The starting design is a 118-residue nanobody aimed at HU-alpha, a DNA-binding protein from Pseudomonas. It sits against a mostly helical patch of the target, using all three CDR loops and part of its framework. Every structure and binding effect described here comes from computation, and none has been measured in a lab.

Target sequence: MNKKQLINDIAKRAEMTRVEAGFVLNEFLDAVASALIAGERISLVGFGQFTVNHVPKRQGRNPQTGKKITIAARNKPVFKPGKKLKEAVR

Starting nanobody: QVQLVESGGGLVQAGGSLRLSCAASGSIFSDYFVGWYRQAPGKQRDFLAVISTRDDTPYADSVKGRFTISRDNAKNTAYLQMNSLKVEDTAVYYCAAYTLLNPAGKYWGQGTQVTVSS

Co-folded model of the target and the binder:
Amino acid sequence: MNKKQLINDIAKRAEMTRVEAGFVLNEFLDAVASALIAGERISLVGFGQFTVNHVPKRQGRNPQTGKKITIAARNKPVFKPGKKLKEAVR
Amino acid sequence: QVQLVESGGGLVQAGGSLRLSCAASGSIFSDYFVGWYRQAPGKQRDFLAVISTRDDTPYADSVKGRFTISRDNAKNTAYLQMNSLKVEDTAVYYCAAYTLLNPAGKYWGQGTQVTVSS
């Protein structure tokens, strides 16, 4: 299922046009991104949580040369599925 | 819970303008998407425009460039400015409000009649 197909399904479920449904979907995606950029979490009861994990600086190796390298710290956006969603797809 | 009342409808000549208002009570309007819709006799209700909580405003192609949605959150009111009106714009106009996470759970106004004469 691609984004267009998801918009069509939302439009049907919410009894709205594809234009309005597409706008609502984009607003949801923007809200999640903005919250994560601001260092916040989004918890959706019965579904899961959007959050950011801090991955600290660590040592690794260049896969082509084998030499030691320093891998910089970074922030990683992640989705943590809730129990209900995990059980639904088991 | 939100209660909505539309106003500003009436009779206007083709080429004219009207401004519709959608006044809300019962809840803080700034947390809602607000949309405008219309229904002509014997036709399905059409989407016209919506304004998000961040004031992004998509329009239906049939009204782009002629209609402008806006809101004043301090007054708990949304507006639809309608310019260059055509006889085909004759309909009952409705506003609706909904939250981002429940777009199927719209609160509807009672509607206001707009009649465009040639």

Residues are numbered sequentially along each chain, not by an antibody scheme. The binder's Phe33, in CDR1, rests against the target's Phe23, Val24 and Glu27. CDR2 gathers around Phe23 and reaches Glu27 and Asp30, while CDR3 covers Ala14, Val24 and Phe28. The target's Glu20 accepts hydrogen bonds from the binder's Tyr37 and Tyr98. Each mutant is built on, and compared with, the best design so far, called the reference.

## Mutant 1: A104G

Once A104G is made, the binder is predicted to grip the target about as tightly as the reference does. Ala104, in CDR3, leans against the target's Ala14, and glycine only grazes it. That small methyl contact seems to be worth little. The starting design remains the reference.

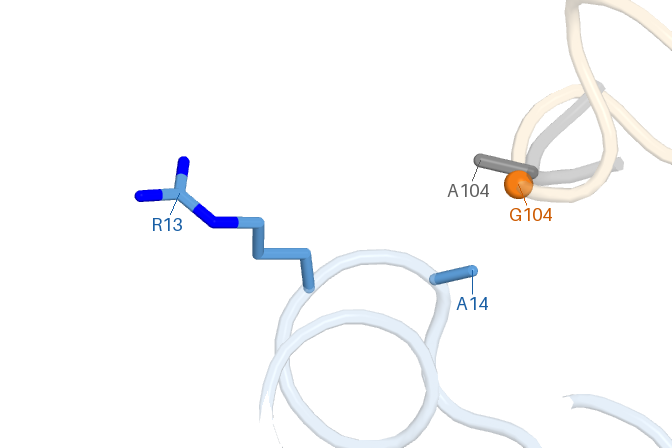
A104G beside the target's Arg13 and Ala14, with the old side chain in gray, the new one in orange and target residues in blue. Each close-up shows one of several predicted models, with close polar atoms joined by dashes; the description keeps to bonds found in a majority of the models.

## Mutant 2: G105E

What G105E does, according to the model, is leave binding about as it was. Neither glycine nor glutamate at this CDR3 position makes lasting contact with the target, which probably explains why a new charge is tolerated. The binder's nearby Pro103 loses touch with the target's Ala14, at no evident cost. Gly105 stays.

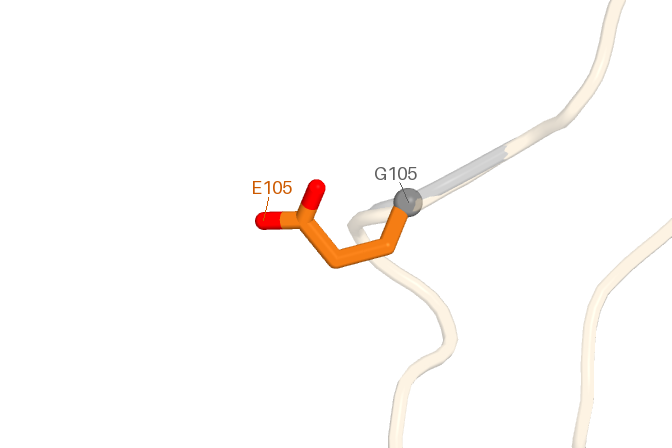
G105E, with no target residue close enough to be drawn.

## Mutant 3: D56N

With D56N, predicted affinity for the target increases. Asp56, in CDR2, lies against the target's Phe23 but holds its negative charge close to the target's Glu27. Asparagine is nearly the same shape, keeps the Phe23 contact and donates a hydrogen bond to Glu27. A likely repulsion has given way to a favorable pairing, and this mutant becomes the reference.

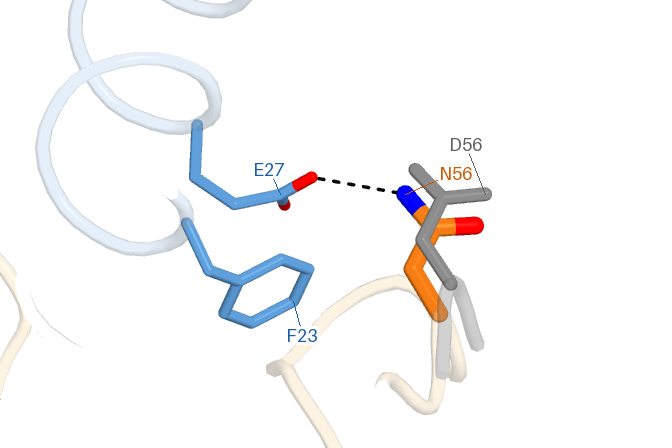
D56N with the target's Phe23 and Glu27.

## Mutant 4: Y98D

In the presence of Y98D, modelled binding appears greatly diminished. Tyr98, in CDR3, hydrogen-bonds to the target's Glu20 and sets its ring against Val24. The mutant cannot be placed reliably on the target, so its contacts are unknown. Presumably aspartate is too short to cover Val24 and brings an unwelcome negative charge toward Glu20. Tyr98 is kept.

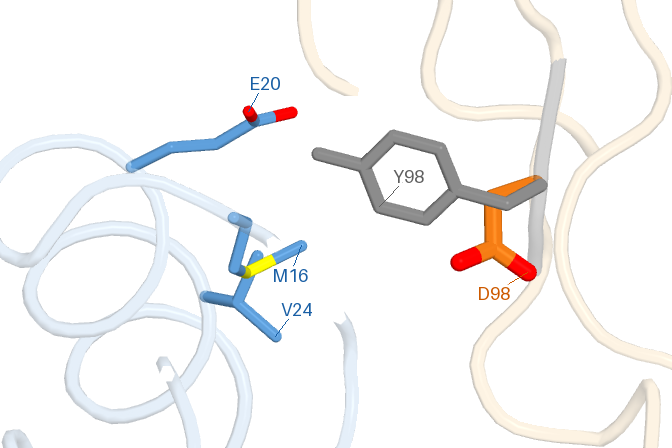
Y98D laid onto the reference pose, with the target's Met16, Glu20 and Val24.

## Mutant 5: A104E

Once A104E is made, the binder is expected to hold the target more loosely than the reference does. Alanine fits against the target's Ala14, whereas the glutamate version yields no trustworthy pose. Since glycine is tolerated here, the trouble probably lies in the added bulk or charge. The substitution is dropped.

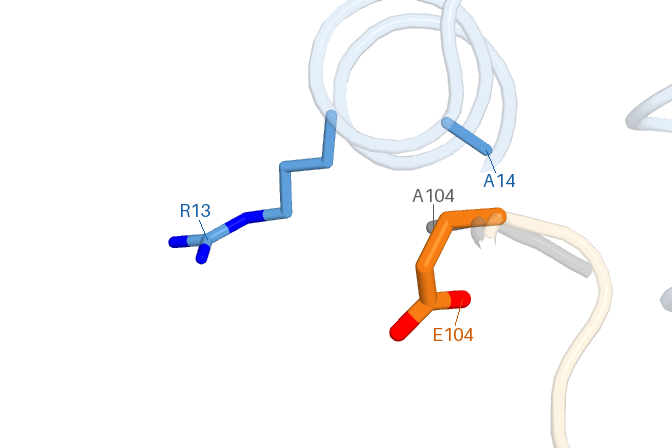
A104E near the target's Arg13 and Ala14.

## Mutant 6: F33Y/P58W

What F33Y/P58W does is sharply reduce predicted binding. In the reference, the binder's Phe33 touches the target's Phe23, Val24 and Glu27, and Pro58, in CDR2, also meets Phe23. The model finds no convincing arrangement for the mutant. An extra hydroxyl and a large indole could each crowd the space around Phe23, but because they arrive together, neither can be singled out. Both are discarded.

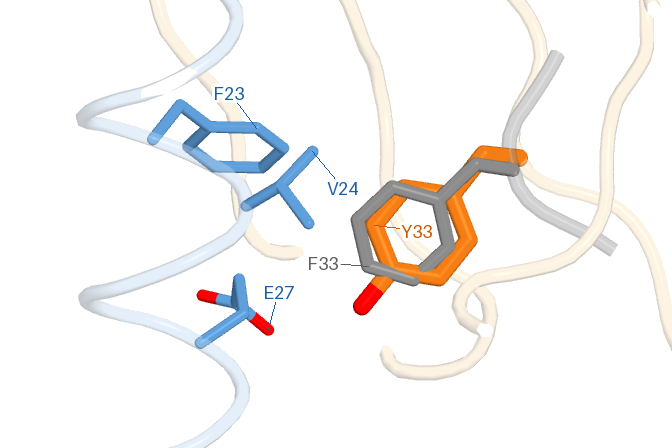
The F33Y substitution with the target's Phe23, Val24 and Glu27.

## Mutant 7: L100H

With L100H, affinity will probably fall steeply, the model suggests. Leu100, in CDR3, nestles against the target's Val24, Glu27 and Phe28, and the histidine mutant has no dependable pose. Much of this spot is greasy, so a flat, polar ring is plausibly a poor stand-in for leucine's branched hydrocarbon. Leu100 stays.

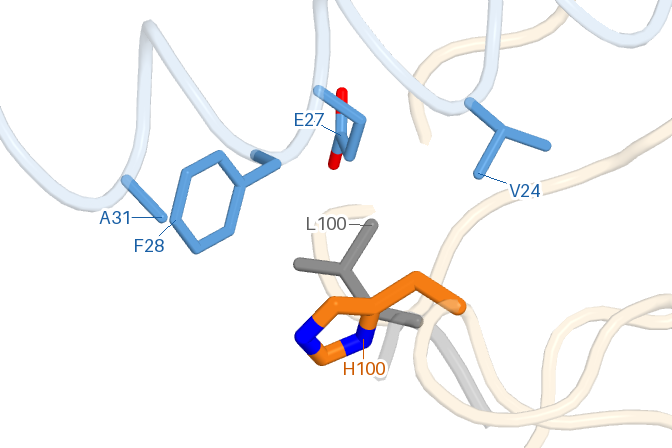
L100H among the target's Val24, Glu27, Phe28 and Ala31.

## Mutant 8: D55S/K106R

In the presence of D55S/K106R, computed binding appears enhanced. Position 55, in CDR2, has no regular target contact as either aspartate or serine. The visible change is in CDR3, where Lys106 only brushes the target's Ala14, Met16 and Glu20. Arginine hydrogen-bonds to the backbone of Ala14 and Glu15, lies along Met16 and forms a salt bridge with Glu20.

Arginine's broad guanidinium group can serve several acceptors at once, which makes it an appealing explanation. But removing Asp55's charge might also help near an acidic surface, and neither substitution is tested alone. Both enter the new reference.

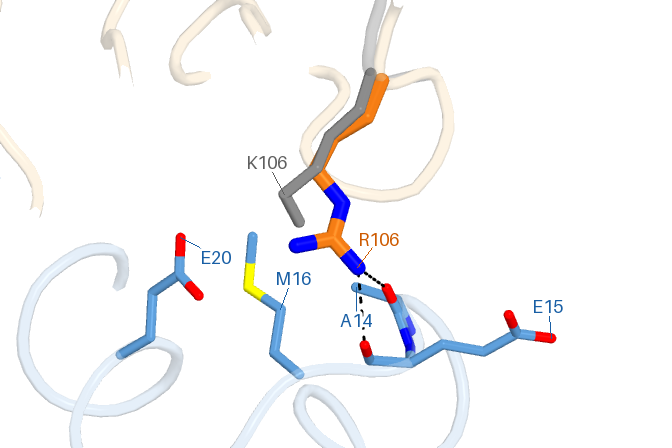
The K106R substitution with the target's Ala14, Glu15, Met16 and Glu20.

## Mutant 9: P103Y

Once P103Y is made, the predicted grip is far looser than the reference's. Pro103 now sits among the target's Ala14, Met16 and Val24, while the tyrosine mutant cannot be positioned with confidence. Proline offers a compact nonpolar ring and restrains the CDR3 backbone, and replacing it may spoil the fit, the loop's shape or both. Pro103 is retained.

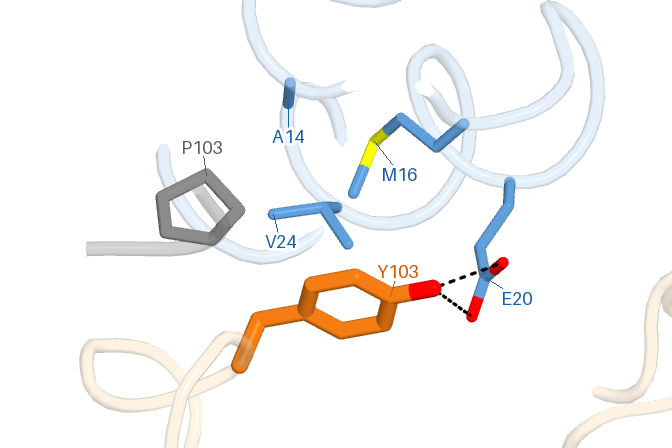
P103Y with the target's Ala14, Met16, Glu20 and Val24.

## Mutant 10: N56S

What N56S does is leave predicted binding essentially unchanged. Serine still touches the target's Phe23 but lacks asparagine's hydrogen bond to Glu27, and the binder's Ser52 loses its bond to Glu27 too. This sheds light on D56N: if neutral serine does about as well without the bond, the earlier gain probably came mostly from removing the negative charge. The reference keeps Asn56.

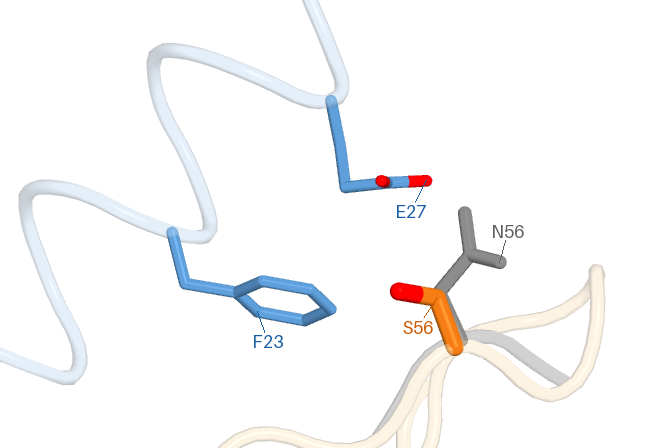
N56S beside the target's Phe23 and Glu27.

## Mutant 11: P58F/P103D

With P58F/P103D, expected affinity drops a long way. The binder's Pro58 normally meets the target's Phe23, and Pro103 meets Ala14, Met16 and Val24. No reliable complex emerges with both replaced. Phenylalanine may be too bulky at 58, and aspartate puts a charge on a nonpolar patch. Given P103Y, losing Pro103 could be enough by itself, though this pair cannot settle that. Neither substitution is kept.

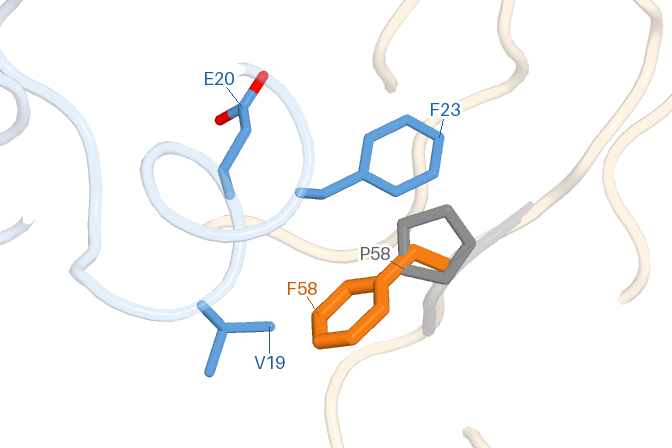
The P58F substitution laid onto the reference pose, with the target's Val19, Glu20 and Phe23.

## Mutant 12: F33Y/R106P

In the presence of F33Y/R106P, predicted binding appears much weaker, and the mutant's placement is too uncertain to read contacts from. Proline cannot reproduce Arg106's salt bridge to the target's Glu20 or its side-chain bonds to the backbone of Ala14 and Glu15. Tyrosine again adds a hydroxyl where Phe33 meets the target's Phe23, Val24 and Glu27. F33Y has now appeared in two poor mutants, but each time with a partner that could explain the loss. The reference stands.

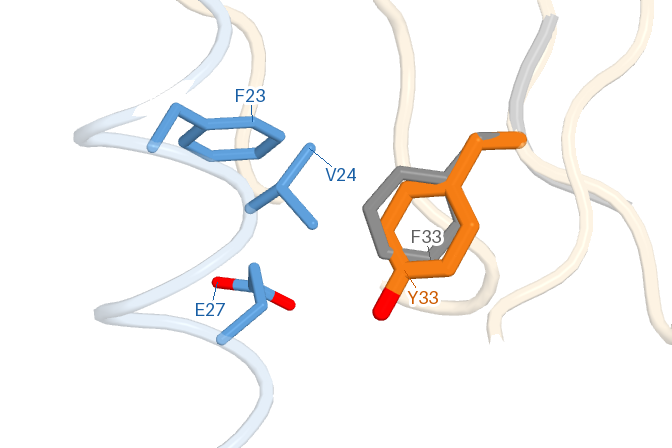
The F33Y substitution laid onto the reference pose, with the target's Phe23, Val24 and Glu27.

## Mutant 13: S52M

Once S52M is made, the modelled grip is about as tight as the reference's. Ser52, in CDR2, touches the target's Phe23 and Glu27 and hydrogen-bonds to the latter. Methionine keeps the touch without the bond. The binder's Arg54 also loses a salt bridge to Glu27, and Asn56 loses its Phe23 contact and its bond to Glu27. Meanwhile the binder's Val50 and Pro58 reach the target's Glu20 and Val19, respectively. The gains and losses may simply cancel, and Ser52 stays.

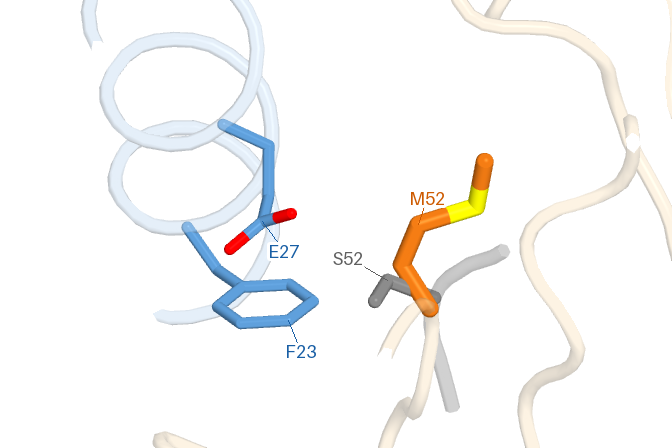
S52M with the target's Phe23 and Glu27.

## Mutant 14: P58N

What P58N does is boost predicted binding. Asparagine lies against the target's Phe23, as proline did. Elsewhere, the binder's framework residue Phe47 gains contact with the target's Val19, while Leu100 slips off Val24 and Arg106 off Met16. These shifts do not clearly account for the improvement, although a less constrained backbone might let the binder settle more comfortably. This mutant becomes the reference.

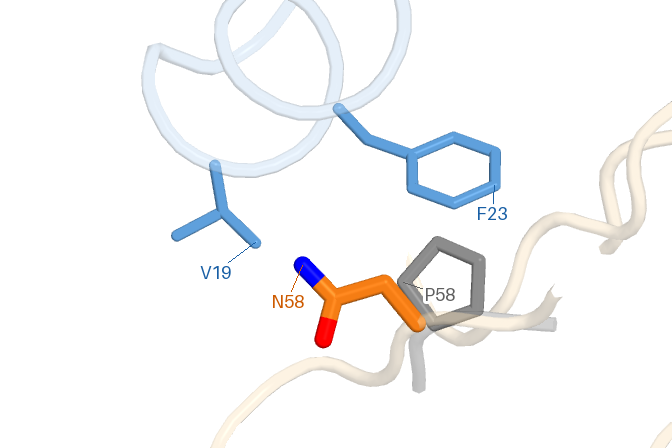
P58N near the target's Val19 and Phe23.

## Mutant 15: A104Y

With A104Y, computed affinity decreases. Tyrosine reaches the target's Arg13 as well as Ala14, and the binder's Arg106 regains Met16, but Pro103 loses both Ala14 and Met16. The large ring seems to win its new contact by displacing a neighbor. Together with the glycine and glutamate results, this suggests that position 104 needs to be small. Ala104 is kept.

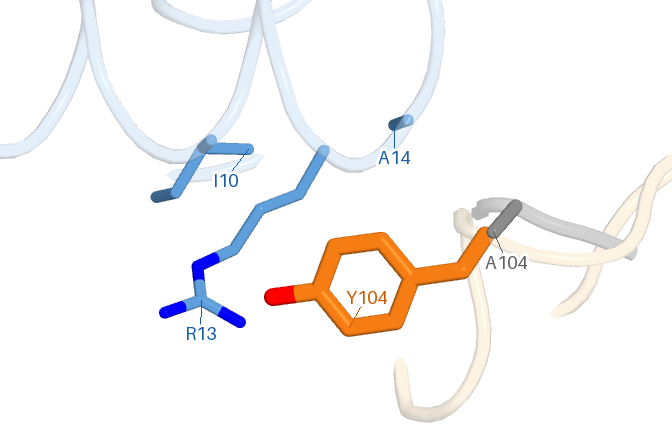
A104Y with the target's Ile10, Arg13 and Ala14.

## Mutant 16: Y98F

In the presence of Y98F, modelled binding appears diminished. Phenylalanine still covers the target's Val24 but gives up tyrosine's hydrogen bond to Glu20 and its contact with Met16. The binder's Phe47 also loses the target's Thr17, while Arg54 gains a salt bridge to Asp30. This setback is milder than with Y98D, which suggests that the ring and the hydroxyl both contribute. Tyr98 stays.

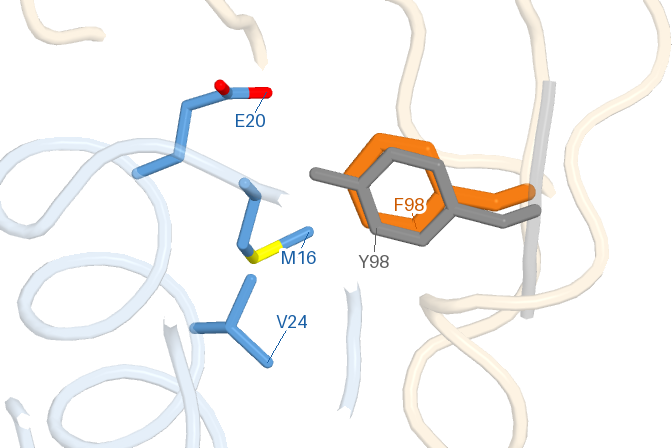
Y98F with the target's Met16, Glu20 and Val24.

## What this target wants

The best design overall is mutant 14, which carries D55S/D56N/P58N/K106R. It is predicted to bind far better than the starting nanobody, and its interface is modelled with confidence.

Final nanobody: QVQLVESGGGLVQAGGSLRLSCAASGSIFSDYFVGWYRQAPGKQRDFLAVISTRSNTNYADSVKGRFTISRDNAKNTAYLQMNSLKVEDTAVYYCAAYTLLNPAGRYWGQGTQVTVSS

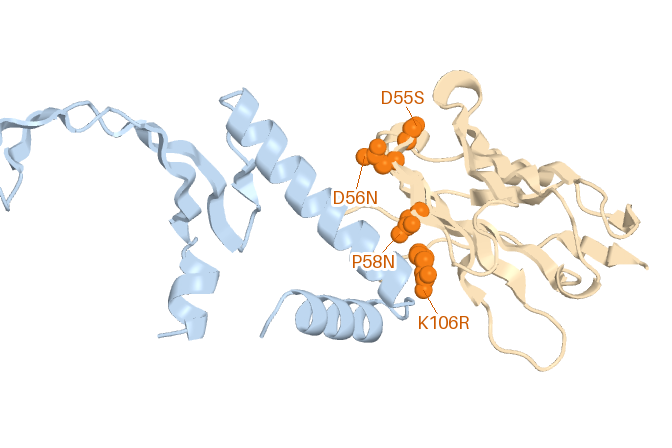
The final complex, with the target in pale blue, the binder in pale orange and the side chains that differ from the start as orange spheres.

The predictions favor a close-fitting nonpolar center. The binder's Phe33 covers the target's Phe23 and Val24, Leu100 and Leu101 meet Phe28, and Pro103 fits among Ala14, Met16 and Val24. Leucine at 100 and proline at 103 look especially worth keeping, along with a small residue at 104.

Around that center, they favor hydrogen-bond donors and positive charge facing the target's Glu20. The binder's Tyr37, Tyr98 and Arg106 supply these, with Phe47 alongside, and Arg106 also reaches the backbone of Ala14 and Glu15. Near the target's Glu27, a neutral residue at binder position 56 seems to matter more than any particular hydrogen bond. Asparagine is preferred to proline at 58, while positions 52 and 105 tolerate the changes tried.

The predictions argue against acidic side chains facing Glu20 or Glu27, a polar ring at 100, bulk at 103 or 104, and removing Tyr98's hydroxyl. Tyrosine at 33 and large aromatics at 58 also deserve caution, though they appear only in paired substitutions and their own effects remain uncertain.